User: What surface does this 90-residue minibinder cover on its target, an MPN domain-containing protein from Ditrysia?

Target: MSEVSIETGAYAKIILHAAKYPHCAVNGVLLADAGKTKEGGRNQSLDIVDAIPLFHHSHYVSPMAEVALTQIETIAQSENCVIAGYYAACENFRDNIVERCPGLKIAEKIVEYFPSAVFIVVDNKKMVQHLDSPAIKVHKYSDGKWRPRESLIVFQSPYVLETVSHLLQKGVERDLVDFDNYLDDQSQDWTNQGIEKLVASINASTLDDDDEKEIR

Starting binder: SEAERAKEELKRRLVRLIKKAMKKFGLENNKRLKHVLVLEAVLEIHYAPASKLGEVREKMYRIIAEKFAKAGVNVSEEELRELFNEVAAE

Predicted structure:
């Protein structure tokens, strides 16, 4: 039984990236916690802890894509993470199928280094509606193809959908930085630590009840 | 910075207000409502200039009253202001 858990900050960055560029295809890389990743056998698990936005212009493998992946590998090593997947959103609200997503060669390169890699496709139809369900579809690679695994998604918090919906309502996607933005202005932080901090503050403030019991 | 300290202090006080108001009006077990109200407070503070934090506080009284009404509990903005003053005096 394989399981994919996705942290609030990672899900937020994927959705915000697609929302920032609704008229473009977008893509990026997924990081998983190295210590929580279980490989081999039938009981694999993967904990997606971050998403690194890459492109909203050109999505094929290029010298710039190679530079981005090398920098992300360094970041992942410093944070005890691994590159564990790829995400994409198409520019239109038509059916989001893997074969139509840009940058499949990047995803295939990732699976060469990490065979348990996941491919997350944003479900544009669910992006339009205020949310009862995740706006993503998860795929795993087998027999030369990316195959859907919808029943494997687990969110780390019961409030992920509501949190991200409020981020969208406040226009937080305008603050998201991808590697294309970074190439234009290298003072911008394409790891989006500002968004990470915002999400962490919300989560911490929601859970303070236990601290009050301790102080009692 | 001074601005960051003011924002952090308002956040702390608004979170305490939300918890106290929910307990006073019998909503303390509605964890989703608590999360939504915390979301609103954090986001309103995050995007406001420090000079506008008083406006954020007043807006939060309205937002809390509106969300409580949807949950079947009527509370006035004045009641919430009074409760905030109690929190601020602690």
């Amino acid at each position: 039984m394989s399981e994919v858990s996705i942290e609030t900050g990672a899900y937020a960055k994927i959705i915000l990236h697609a929302a920032k560029y609704p008229h473009c295809a977008v893509n990026g890389v997924l990081l998983a916690d190295a210590g929580k990743t279980k490989e081999g056998g039938r009981n694999q698990s993967l904990d997606i802890v971050d998403a690194i936005p890459l492109f909203h212009h050109s999505h094929y493998v290029s010298p710039m894509a190679e530079v981005a992946l090398t920098q992300i590998e360094t970041i992942a090593q410093s944070e005890n993470c691994v590159i564990a997947g790829y995400y994409a959103a198409c520019e239109n609200f038509r059916d989001n199928i893997v074969e139509r997503c840009p940058g499949l060669k990047i995803a295939e390169k990732i699976v060469e280094y990490f065979p348990s890699a996941v491919f997350i496709v944003v479900d544009n139809k669910k992006m339009v509606q205020h949310l009862d369900s995740p706006a993503i579809k998860v795929h795993k690679y087998s027999d030369g193809k990316w195959r859907p695994r919808e029943s494997l998604i687990v969110f780390q918090s019961p409030y992920v959908l509501e949190t991200v919906s409020h981020l969208l309502q406040k226009g937080v996607e305008r603050d998201l930085v991808d590697f294309d933005n970074y190439l234009d202005d290298q003072s911008q932080d394409w790891t989006n630590q500002g968004i990470e901090k915002l999400v962490a503050s919300i989560n911490a403030s929601t859970l303070d009840d236990d601290d009050e019991k301790e102080i009692r | 910075s001074e601005a960051e300290r003011a924002k952090e202090e308002l956040k702390r006080r608004l979170v305490r207000l939300i918890k106290k108001a929910m307990k006073k009006f019998g909503l303390e077990n509605n964890k989703r409502l608590k999360h939504v109200l915390v979301l609103e407070a954090v986001l309103e503070i995050h995007y406001a200039p420090a000079s506008k934090l008083g406006e954020v506080r007043e807006k939060m009284y309205r937002i809390i009253a509106e969300k409580f009404a949807k949950a079947g509990v009527n509370v006035s903005e004045e009641e919430l202001r009074e409760l905030f003053n109690e929190v601020a005096a602690e």

Expert: It covers a mostly helical patch, running from Tyr159 through His166 and Lys170 to Ile202 and Thr206, chiefly with its second helix. Residues numbered above 90 here are the target's, and the rest are the binder's. Every structure and outcome is computed rather than measured. Each round is compared with the parent, the best design so far.

User: What do Lys19 to Arg and Leu39 to Ala do to target engagement?

Expert: Probably little, so the parent stays. On the first helix, Arg19 forms a salt bridge with Asp209, where lysine only grazed the target. On the second, Ala39 loses leucine's contact with Thr163 but keeps His166 and Ile202.

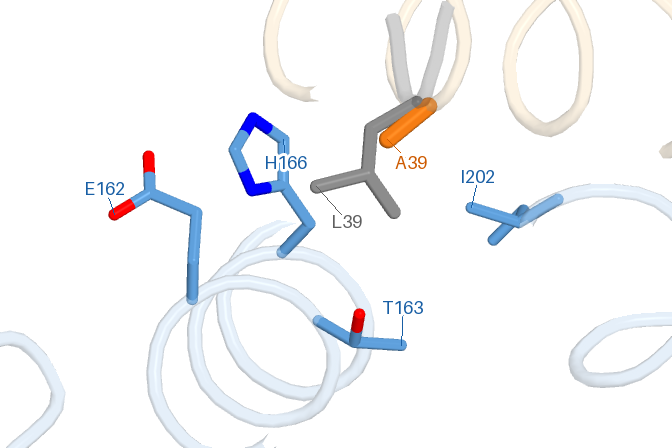
Leu39 to Ala near Thr163, His166 and Ile202, with the old side chain gray, the new one orange and target residues blue. Here and below, any dashes link polar atoms that lie close in one sampled model; the text follows the consensus of the predictions, so the two can differ.

User: Suppose someone swaps in Leu43 to Ile. Is that an upgrade?

Expert: No, a predicted wash, and it is not kept. In the middle of the second helix, isoleucine retains Leu167 and Lys170 but gives up His166 and Leu198. Small gains elsewhere may compensate.

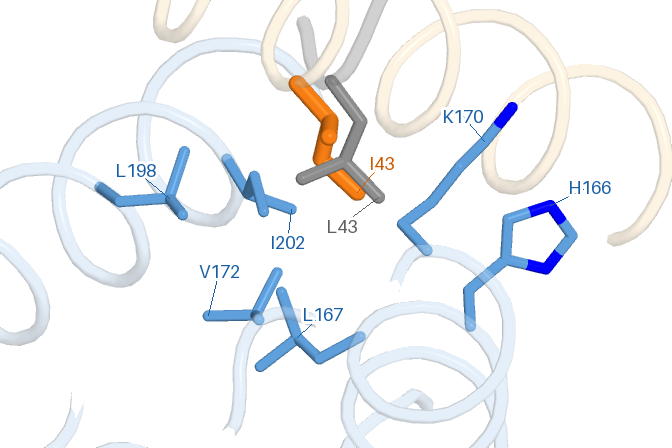
Leu43 to Ile, with His166, Leu167, Lys170 and Leu198.

User: True or false: combining Val38 to Ile, Glu40 to Asp, Val42 to Asp and Tyr47 to Phe loosens binding.

Expert: True, it is predicted to be far weaker, with no reliable placement on the target. Asp42 may put a charge against hydrophobic Ile202, and Phe47 lacks the hydroxyl that bonded to Asp175, but no single mutation can be blamed.

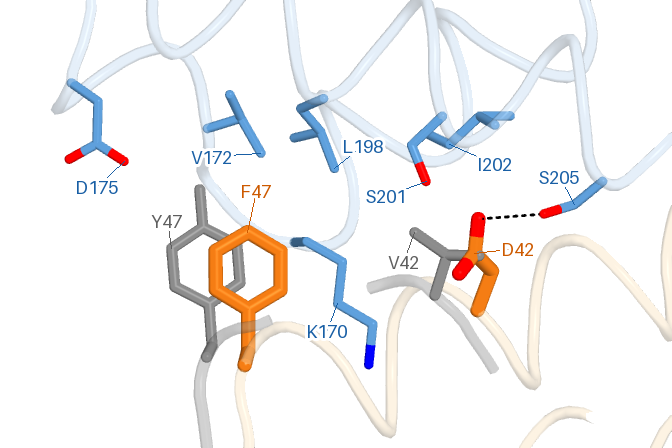
Tyr47 to Phe and Val42 to Asp, with Val172, Asp175 and Ile202.

User: Are Lys19 to Leu, Arg32 to His, Glu40 to Gln and Leu43 to Phe likely to be harmful together?

Expert: Yes, the predicted harm is large. Phe43 leaves His166, Leu167 and Leu198 and lies against Lys170 and Val172, perhaps because its ring does not fit. His32 reduces a salt bridge with Glu162 to a hydrogen bond, Gln40 bonds to Lys170 instead of His166, and Leu19 stays peripheral. Glu44 also loses its salt bridge with Lys170.

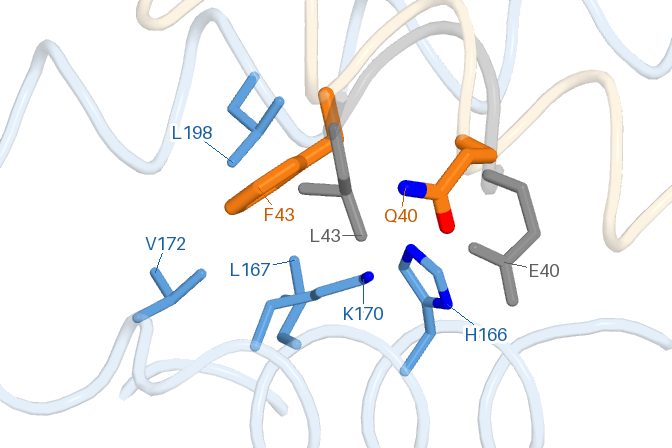
Leu43 to Phe and Glu40 to Gln, with His166, Leu167, Lys170 and Val172.

User: Does a variant with Val15 to Tyr, Arg32 to Asn, Glu40 to Asp and Leu43 to Ala bind more tightly?

Expert: No, far less tightly by prediction, and its position is uncertain. Alanine removes most of a central hydrophobic side chain, and asparagine cannot pair a charge with Glu162. Both are plausible costs, though the other mutations may contribute.

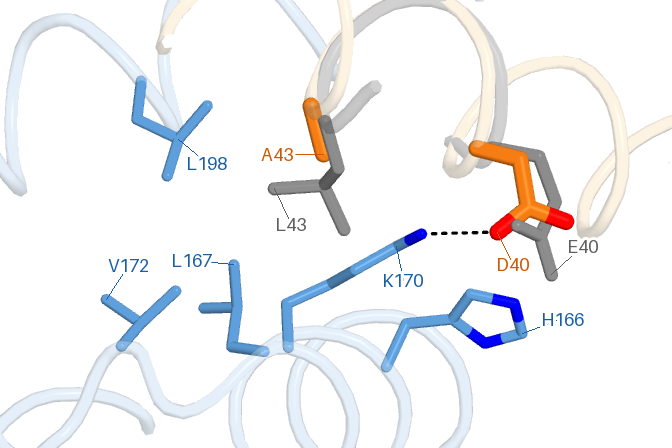
Leu43 to Ala and Glu40 to Asp, with His166, Leu167, Lys170 and Leu198.

User: Predict the consequence of Leu39 to Ala with Val42 to Asn.

Expert: Probably stronger engagement, making this the new parent. Valine simply rested on Ile202, whereas Asn42 keeps that contact and hydrogen-bonds to Ser201. An uncharged amide seems to suit this border between polar and hydrophobic surface. Ala39 again keeps His166 and Ile202. Its earlier neutral showing points toward Asn42, though neither is tested alone.

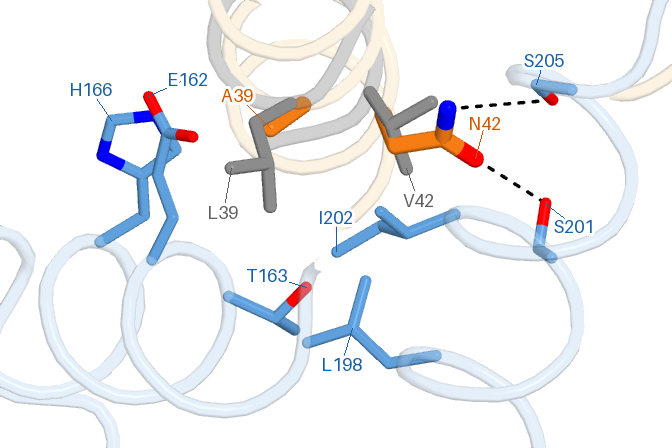
Val42 to Asn and Leu39 to Ala, with His166, Ser201 and Ile202.

User: Would Lys11 to Phe plus Val38 to Ile be an upgrade?

Expert: No, a steep predicted downgrade. Lys11, on the first helix, hydrogen-bonded to Ser201, which phenylalanine cannot do, and the ring settles on Ser205 instead. Ile38 touches Ser205 as valine did, but Asn42 stops packing against Ser201. The added bulk may crowd these serines.

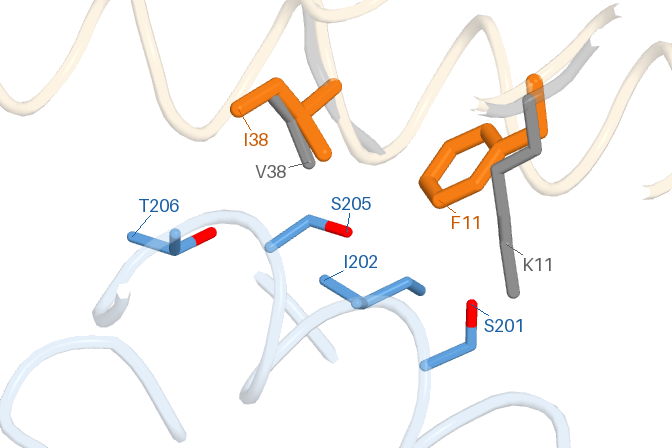
Val38 to Ile and Lys11 to Phe, with Ser201 and Ser205.

User: True or false: Val38 to Leu with Leu43 to Arg binds less tightly than the parent.

Expert: True, the predicted loss is large, and no dependable complex emerges. Arginine would bring a positive charge beside Lys170 and hydrophobic Leu198, while Leu38 adds bulk at Ser205. Either could be responsible.

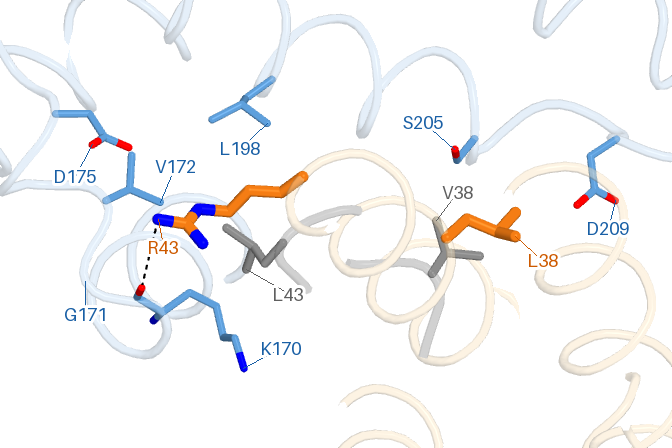
Leu43 to Arg and Val38 to Leu, with Lys170, Leu198 and Ser205.

User: Is the combination of Glu9 to Lys, Lys31 to Glu, His35 to Phe and Ala39 to Leu likely to hurt?

Expert: Yes, it is expected to weaken binding. Phe35 still lies against Tyr159 and Thr206 and reaches Ile202, but it forfeits histidine's hydrogen bonds to Thr163 and Thr206, a plausible cause. Leu39 regains Thr163, while positions 9 and 31 have little or no contact before or after.

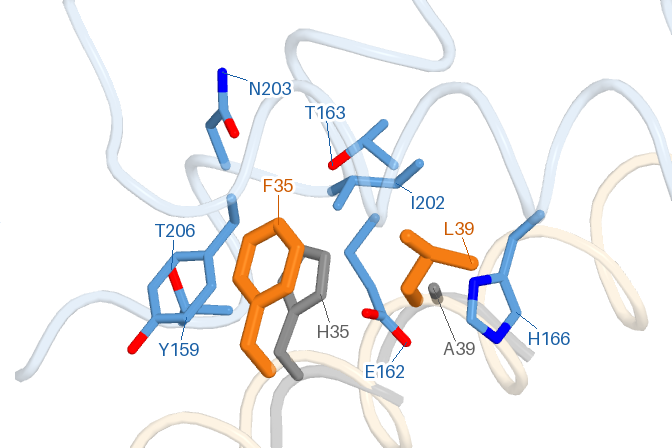
His35 to Phe and Ala39 to Leu, with Tyr159, Thr163, Ile202 and Thr206.

User: Does Leu43 to Ile bind more tightly on the current parent?

Expert: Yes, more tightly in the prediction, and it is carried forward. Here leucine touched His166, Lys170 and Leu198, and isoleucine keeps them while adding Leu167. The same mutation was neutral earlier, so its fit appears to depend on the neighboring Ala39 and Asn42.

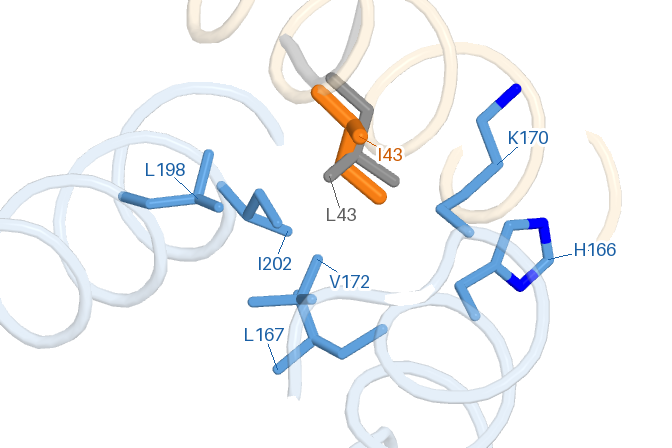
Leu43 to Ile, with His166, Leu167, Lys170 and Leu198.

User: What follows from Val15 to Met?

Expert: Probably no change in engagement, so valine stays. The longer methionine reaches from the first helix onto Ser205, which valine only brushed, but covering a small polar residue seems to add little.

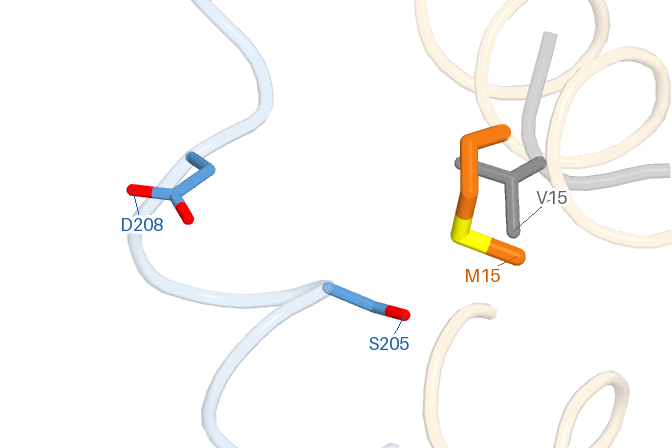
Val15 to Met, with Ser205 and Asp208.

User: Suppose Lys19 to Arg, Val36 to Thr, Val38 to Ala and Tyr47 to Leu go in together. Is that an upgrade?

Expert: Yes, a predicted upgrade, and all four enter the parent. Lysine scarcely reached Asp208, but Arg19 forms salt bridges with it and Glu212. Thr36 stays on His166, and Ala38 on Ser205. Leu47 trades Val172 and Asp175 for Lys170, while His46 takes up hydrogen bonding to Asp175 and Ile43 reaches Ile202. The credit cannot be divided, especially as Arg19 was earlier part of a neutral pair.

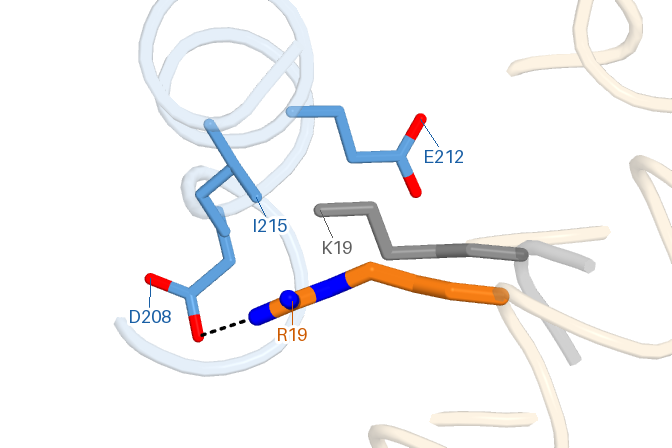
Lys19 to Arg, with Asp208 and Glu212.

User: True or false: Lys11 to Gln with Ile43 to Asp weakens binding.

Expert: True, drastically by prediction, leaving no credible bound arrangement. Aspartate would put a charge where isoleucine met Leu167, Leu198 and Ile202, which is likely costly. Gln11 may also fail to replace lysine's bond to Ser201.

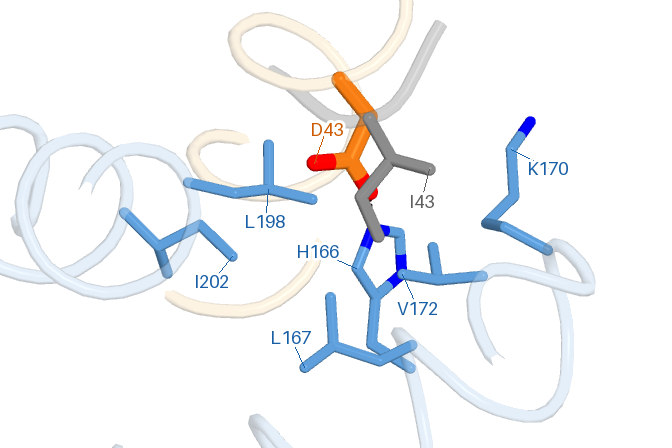
Ile43 to Asp, with Leu167, Leu198 and Ile202.

User: Is Glu40 to Thr likely to be harmful?

Expert: No, likely neutral, and the parent is unchanged. Glu40 formed a salt bridge with Lys170, and threonine makes no lasting contact. That bridge appears dispensable, perhaps because Glu44 also pairs with Lys170.

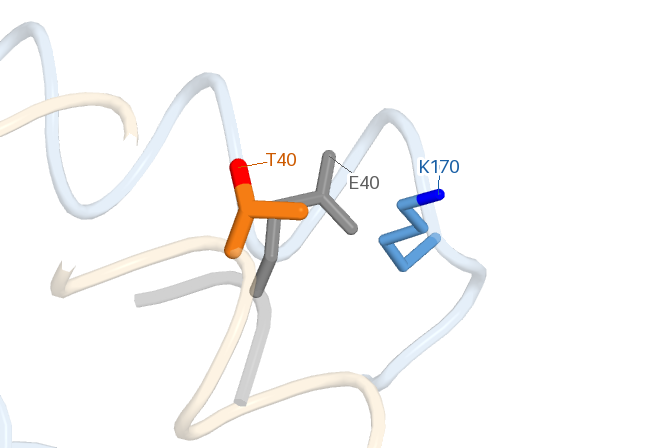
Glu40 to Thr, with Lys170.

User: Does the Lys11 to Tyr variant bind more tightly?

Expert: No, it is modelled as far weaker. Tyrosine gives up the bond to Ser201, bonds to Ser205 and touches Ile215, while Asn42 loses its own bond to Ser205. This lone mutation suggests that a ring here disrupts the polar network around the serines, consistent with the Phe11 round.

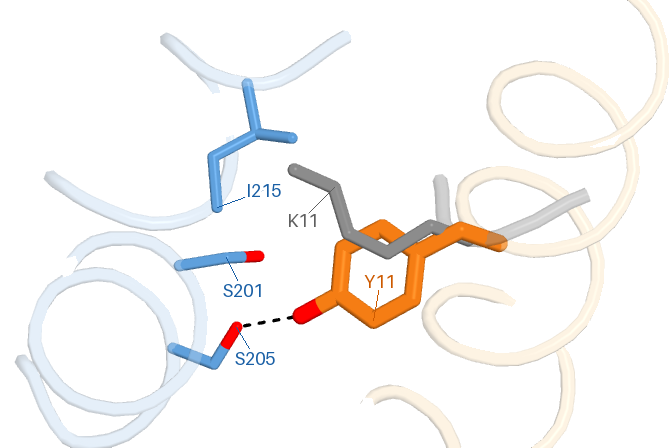
Lys11 to Tyr, with Ser201, Ser205 and Ile215.

User: Predict the effect of Ile43 to Tyr on engagement.

Expert: Probably much weaker engagement. Like Phe43, tyrosine lies against Lys170 and Val172, here also bonding to the Lys170 backbone. It abandons His166, Leu167, Leu198 and Ile202, and both the Glu44 salt bridge and the His46 bond to Asp175 disappear. The ring seems too large for the space isoleucine fills.

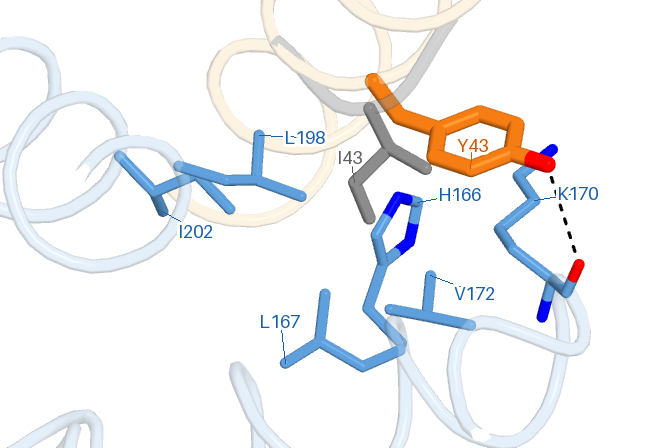
Ile43 to Tyr, with Leu167, Lys170, Val172, Leu198 and Ile202.

User: Which design comes out best?

Expert: The last parent, which carries Arg19, Thr36, Ala38, Ala39, Asn42, Ile43 and Leu47. It is predicted to bind far better than the start, with a confidently modelled interface.

Final binder: SEAERAKEELKRRLVRLIRKAMKKFGLENNKRLKHTLAAEANIEIHLAPASKLGEVREKMYRIIAEKFAKAGVNVSEEELRELFNEVAAE

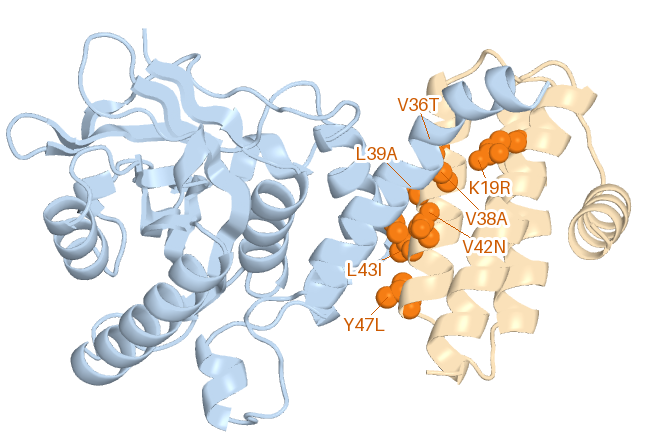
The final complex, with the target pale blue, the binder pale orange and side chains that differ from the start as orange spheres.

User: What does this target want from a binder?

Expert: The predictions favor a medium-sized aliphatic side chain at position 43, best as isoleucine alongside Ala39 and Asn42, nestled among His166, Leu167, Lys170, Leu198 and Ile202. Around it they favor polar partners: Lys11 and Asn42 for Ser201 and Ser205, His35 for Thr163, and His46 for Asp175. Charge pairs complete the interface, with Arg32 at Glu162, Glu44 at Lys170 and Arg19 at Asp208 and Glu212, though their individual worth is untested. Alanine suffices at 38 and 39, and positions 15 and 40 tolerate some change.

The clearest things to avoid are tyrosine at 11 or 43, each damaging on its own in the predictions. Evidence from combined mutations also warns against phenylalanine at 11, 35 or 43, a charge at 42 or 43, alanine at 43, and anything larger than valine at 38.